# Designing a minibinder against a VOC family protein

The target was a VOC family protein from Candidatus Binatus sp.

Target sequence: MSLIIGLDHVNLLIDAGDDALSRARTFYEGLLGLQPLERPANTDSGNPGAWYQCGVQQLHLTTEKDASSVNKKSRRHPAFRVADLEALRKKLESAGIEIIAGNRFPGQERFFVRDPWGNRLEFVERTGG

Starting binder sequence: GHVEDGERKDVTIVANLRKKSKKKPLPYDPLPFERKTNISFKEAKKIAEKLFEEAKKKYPDYEIKVVIFDNKSNAAIFIVETPQ

All structures were modelled, and every statement about binding is a prediction drawn from those models rather than a measurement.

## Round 1: V67S

Binder V67, on strand 3, only grazed target S94 and A95. Replacing it with serine was predicted to weaken binding, so valine stayed. The serine hydrogen-bonded to the backbone of target S94, but this may not have repaid the loss of a hydrophobic, strand-favoring side chain.

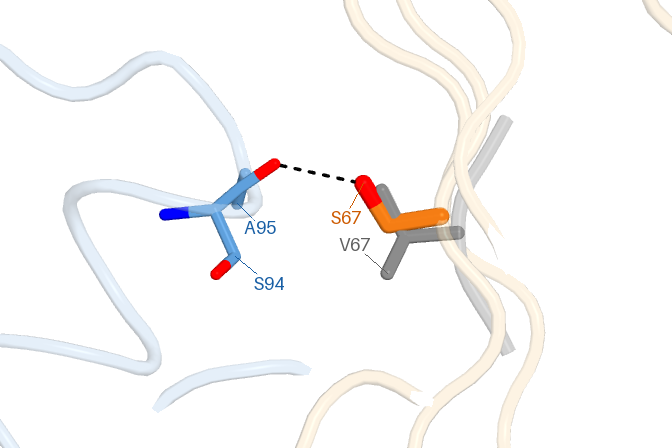
V67S near target S94 and A95, with the old side chain gray, the new one orange and target residues blue. In every panel, a dashed line is a polar contact in that particular model; the text goes by what most predictions agree on, which may be fewer bonds.

## Round 2: K65L+F69Y

On binder strand 3, K65 hydrogen-bonded to the backbone of target S94, while F69 rested against target L31, K91 and S94. The double substitution ranked far worse and was dropped. The variant could not be placed reliably on the target. Losing lysine's bond or burying tyrosine's hydroxyl could have been responsible.

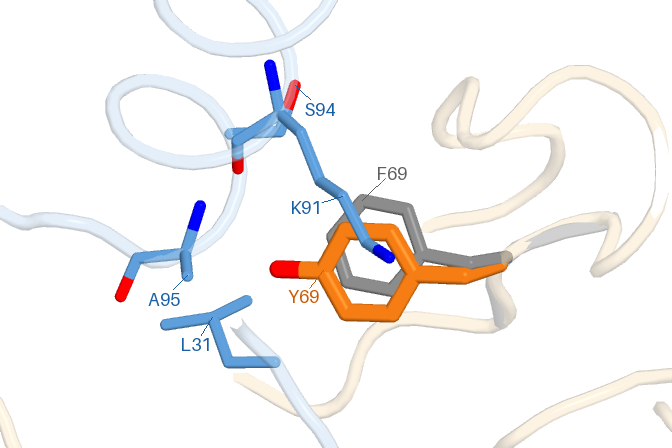
F69Y overlaid on the earlier pose, with target L31, K91, S94 and A95.

## Round 3: K24R+N74D

Of these binder loop residues, K24 had no lasting target contact, whereas N74 lay against target K91 and hydrogen-bonded to it. The pair was expected to reduce affinity and was discarded. D74 stayed against K91, now forming a salt bridge, and binder K65 gained packing with target S94. These contacts did not explain the decline.

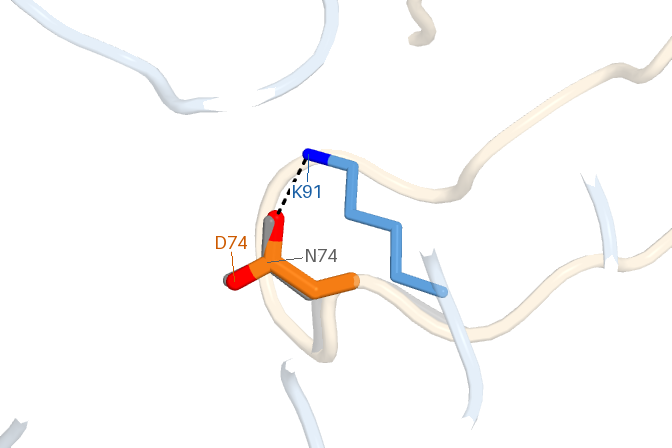
N74D beside target K91.

## Round 4: F69L

Binder F69, whose ring met target L31, K91 and S94, was now changed alone. Leucine was predicted to be strongly deleterious, and phenylalanine remained. No dependable binding mode emerged, suggesting that this patch needed the ring's size and flat shape as well as its hydrophobicity.

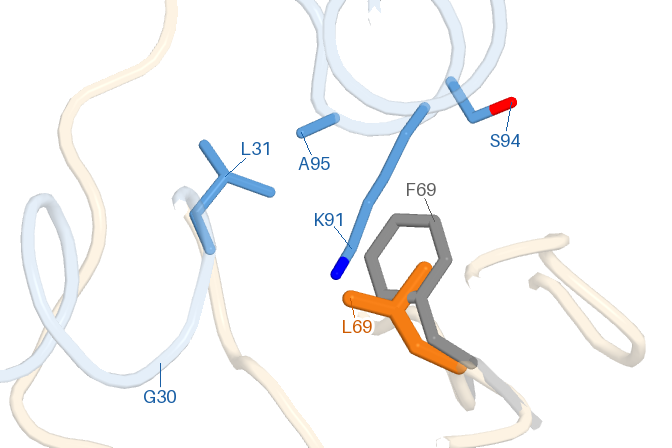
F69L overlaid on the earlier pose, with target G30, L31, K91, S94 and A95.

## Round 5: L26R+Y28S

In the binder loop between strands 1 and 2, L26 made no consistent target contact, while Y28 leaned on target F27 and I97. This variant ranked far worse and was set aside. Its placement was uncertain. Losing the aromatic ring was a plausible cause, although the arginine could also have disturbed the loop.

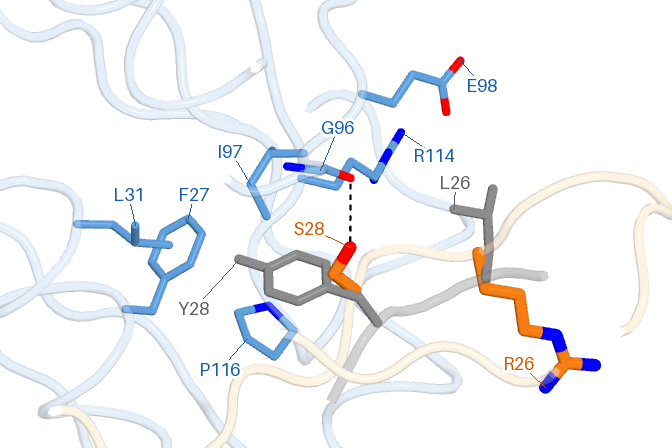
L26R+Y28S with target F27, L31, G96, I97, E98, R114 and P116.

## Round 6: L26P+L31F

In the same binder loop, L26 lacked a steady partner, and L31 hydrogen-bonded through its backbone to target T26. The substitutions were predicted to weaken binding greatly, and neither was kept. The model found no convincing complex. Proline's rigidity or phenylalanine's bulk may have reshaped the loop.

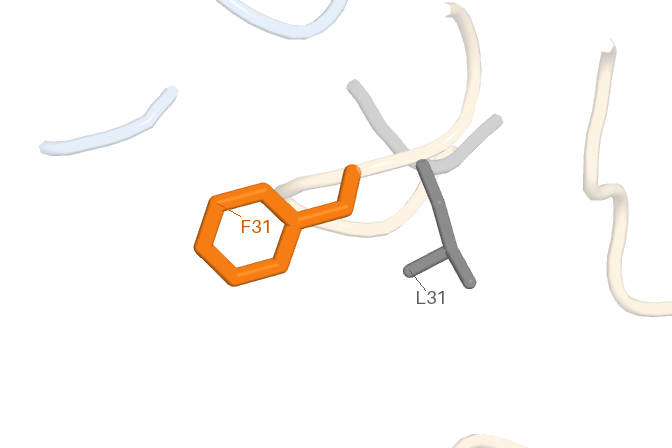
L31F overlaid on the earlier pose, with no target residue close enough to draw.

## Round 7: K24Y+N74A

This round returned to binder K24, without a regular target contact, and N74, the hydrogen-bonding partner of target K91. A large reduction in affinity was expected, so the pair was rejected. New contacts could not be assigned reliably. Alanine's inability to replace the amide's bond may have mattered, but the tyrosine's effect could not be separated.

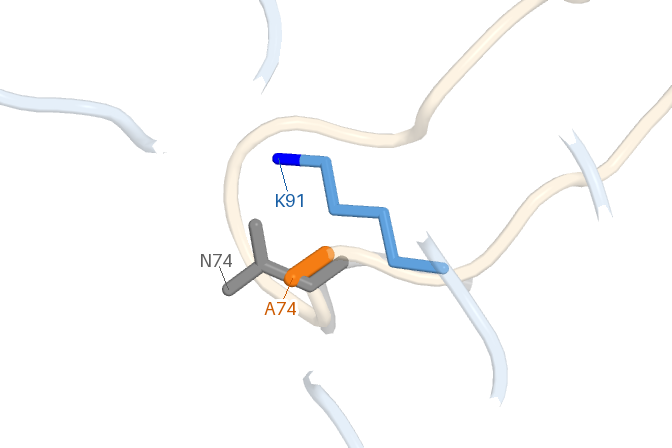
N74A overlaid on the earlier pose, with target K91.

## Round 8: V14I+K65H

Binder V14, on strand 1, brushed target T26, and binder K65 bonded to the backbone of target S94. Together the substitutions ranked far worse and were abandoned. The binder had no well-defined position. Histidine may have lacked lysine's reach, or isoleucine may have crowded the interface.

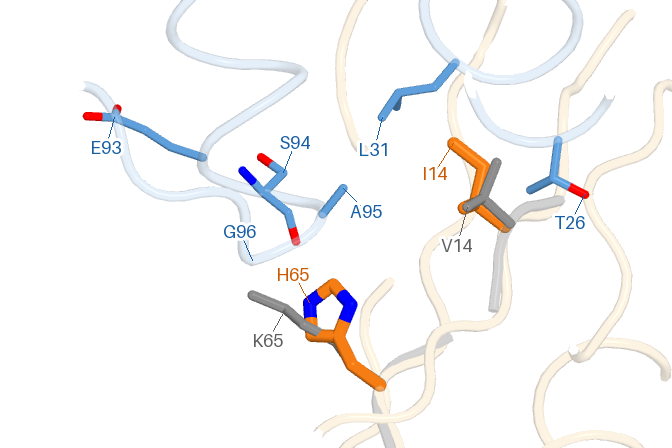
V14I+K65H overlaid on the earlier pose, with target T26, L31 and E93 to G96.

## Round 9: R18N

From binder strand 1, R18 hydrogen-bonded to the backbone of G96 in a target loop. Asparagine was predicted to weaken binding sharply, so arginine stayed. No trustworthy pose was obtained. Arginine's length or positive charge probably mattered, since asparagine offers neither.

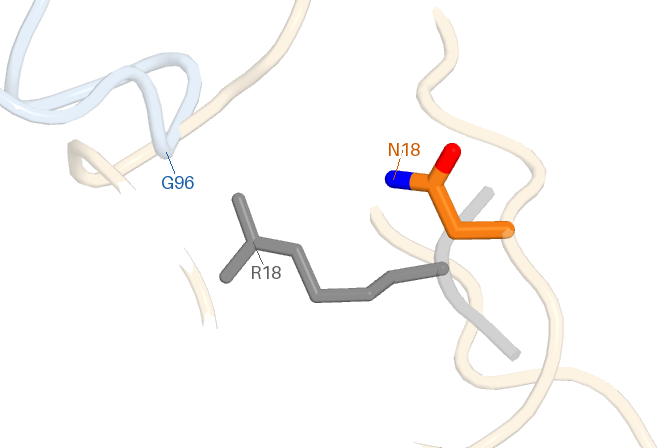
R18N overlaid on the earlier pose, with target G96.

## Round 10: F33L+R35L

Binder loop residue F33 lay across R25, T26, E29 and G30 of a target helix, its backbone bonded to T26. Binder R35, on strand 2, formed a salt bridge with target E29. The two leucines were predicted to be highly deleterious and were dropped. The complex became uncertain, perhaps through loss of the broad ring, the charge pair or both.

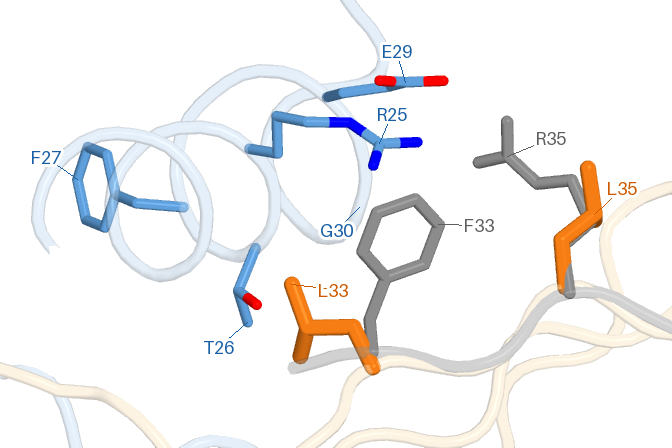
F33L+R35L overlaid on the earlier pose, with target R25, T26, F27, E29 and G30.

## Round 11: L31T

Binder L31 engaged target T26 through a backbone hydrogen bond. Threonine ranked worse and was not retained. The bond survived, and binder N16 gained packing against target A95, so the contacts left the result unexplained.

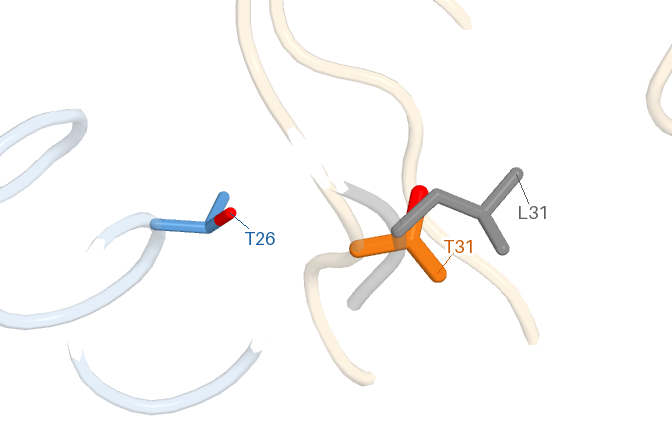
Binder L31T beside target T26.

## Round 12: K65Y

Binder K65, bonded to the backbone of target S94, was next replaced by itself. Tyrosine was expected to reduce affinity substantially, and lysine remained. The variant had no reliable placement. A rigid ring probably fitted this end of the target helix less well than a flexible chain tipped with an amine.

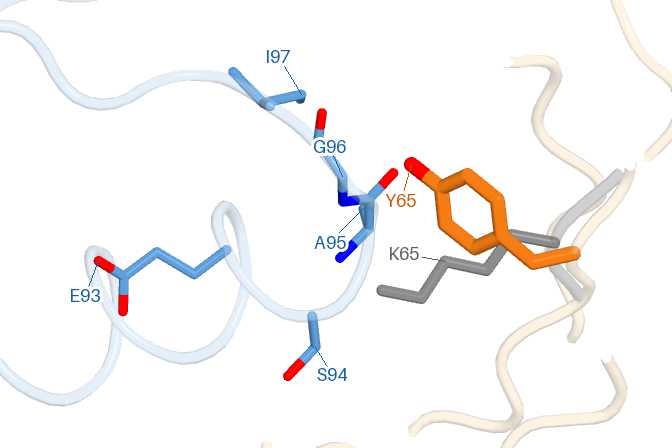
K65Y overlaid on the earlier pose, with target E93 to I97.

## Round 13: T12Y

Binder T12, on strand 1, sat against target G30. Tyrosine ranked far worse, leaving the starting sequence as the best design so far. Its contacts were uncertain. Glycine lets a partner approach a helix closely, so there was probably little room for a large ring.

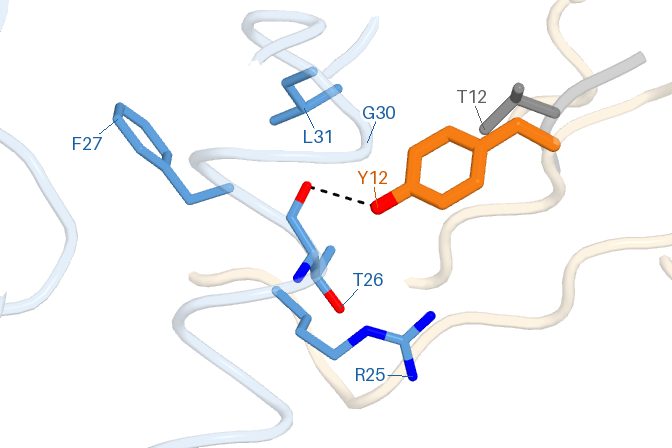
T12Y with target R25, T26, F27, G30 and L31.

## Round 14: N16L

Further along binder strand 1, N16 hydrogen-bonded to the backbone of target A95. Leucine was predicted to strengthen binding greatly, and this became the best design so far. L16 packed against A95 instead, and binder K65 also gained packing there. A nonpolar side chain may have suited alanine's methyl group better than an amide, which is costly to withdraw from water.

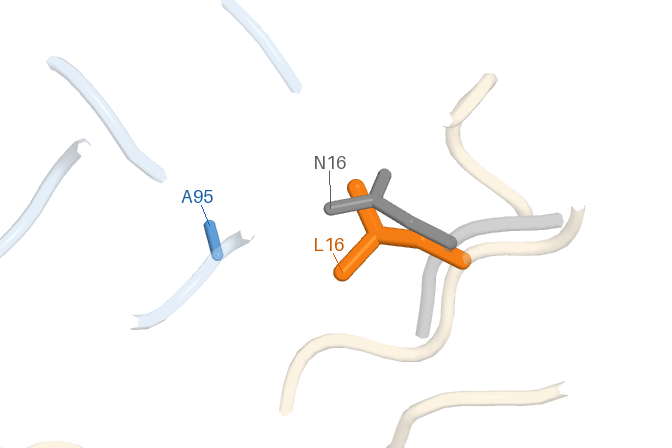
N16L beside target A95.

## Round 15: A15V

In the design carrying N16L, binder A15 on strand 1 had no persistent target contact. Valine ranked far worse and was discarded. It made no steady contact either, while packing was lost between binder P30 and target R23, and between binder V67 and target S94. Its extra bulk may have distorted the binder's fold.

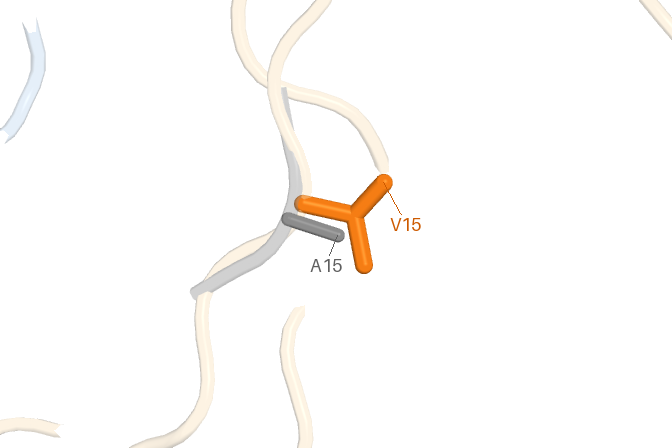
A15V, with no target residue close enough to draw.

## Round 16: L16V+L17Y

On binder strand 1, L16 rested on target A95, while L17 had no stable target partner. The pair was predicted to be beneficial and was carried forward as the best design so far. V16 only skimmed A95, and Y17 made no lasting contact, so the interface offered no clear explanation. Both residues favor strands and might have steadied the binder, but neither could be credited alone.

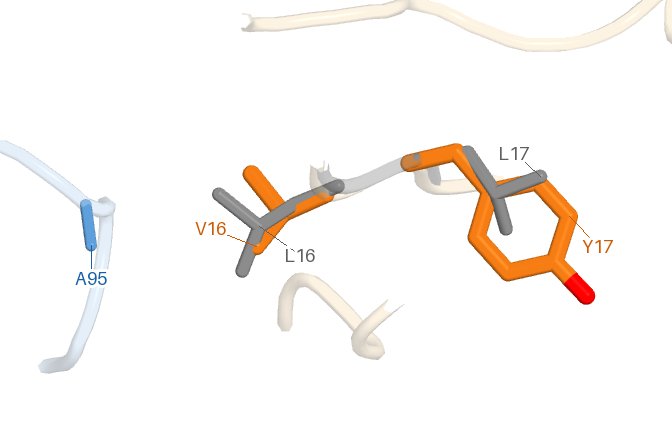
L16V+L17Y near target A95.

## Round 17: P32A

Binder loop residue P32 lightly touched target S22 and T26. Alanine was predicted to be neutral, and proline was kept. A32 formed a backbone hydrogen bond to target T26, while binder L31 and F33 lost theirs. Binder Y28 gained a backbone bond with target G96, and binder V16 and P30 gained packing against target A95 and F27, respectively. Gains and losses may have cancelled.

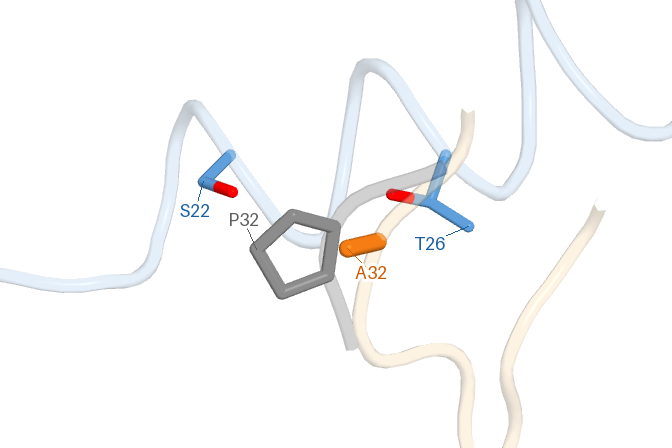
P32A near target S22 and T26.

## The final design

The overall best design came from round 16. It differed from the start by N16V+L17Y, ranked far better than the start and had a confidently modelled interface.

Final binder sequence: GHVEDGERKDVTIVAVYRKKSKKKPLPYDPLPFERKTNISFKEAKKIAEKLFEEAKKKYPDYEIKVVIFDNKSNAAIFIVETPQ

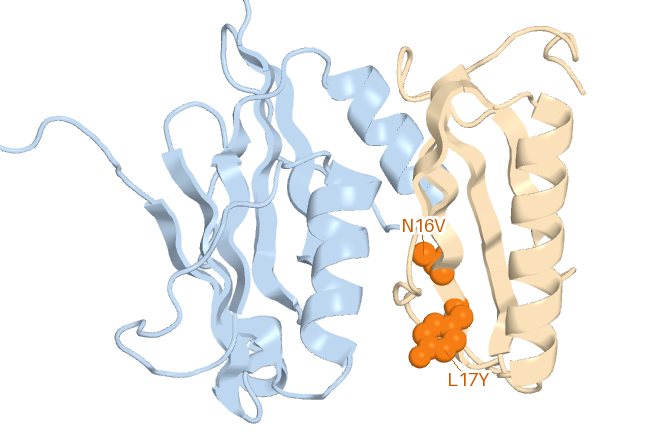
The final complex, with the target pale blue, the binder pale orange and the N16V+L17Y side chains as orange spheres.

## What this target wants from a binder

The predictions favored keeping the binder loop draped over the target helix around T26. Binder P30 and F33 supplied rings for packing, and the backbones of binder L31 and F33 bonded to T26. Acidic D29 and basic R35 on the binder paired with target R23 and E29. Compact binder T12 and V14 met target G30 and L31, while aromatic binder Y28 lay on target G96.

Along the target helix from K91 to A95, the favored binder residues were lysine at 65, valine at 67, phenylalanine at 69 and asparagine at 74. The clearest predicted gain came from making binder position 16 nonpolar beside target A95, and valine there with tyrosine at 17 ranked better still.

On the binder, the predictions argued against a large ring at 12 or 65, extra bulk at 15, and smaller replacements for F69 or R18, even though R18 was not among the final contacts. They also gave no automatic reward for polar interactions: variants that added a hydrogen bond at 67 or a salt bridge at 74 ranked worse.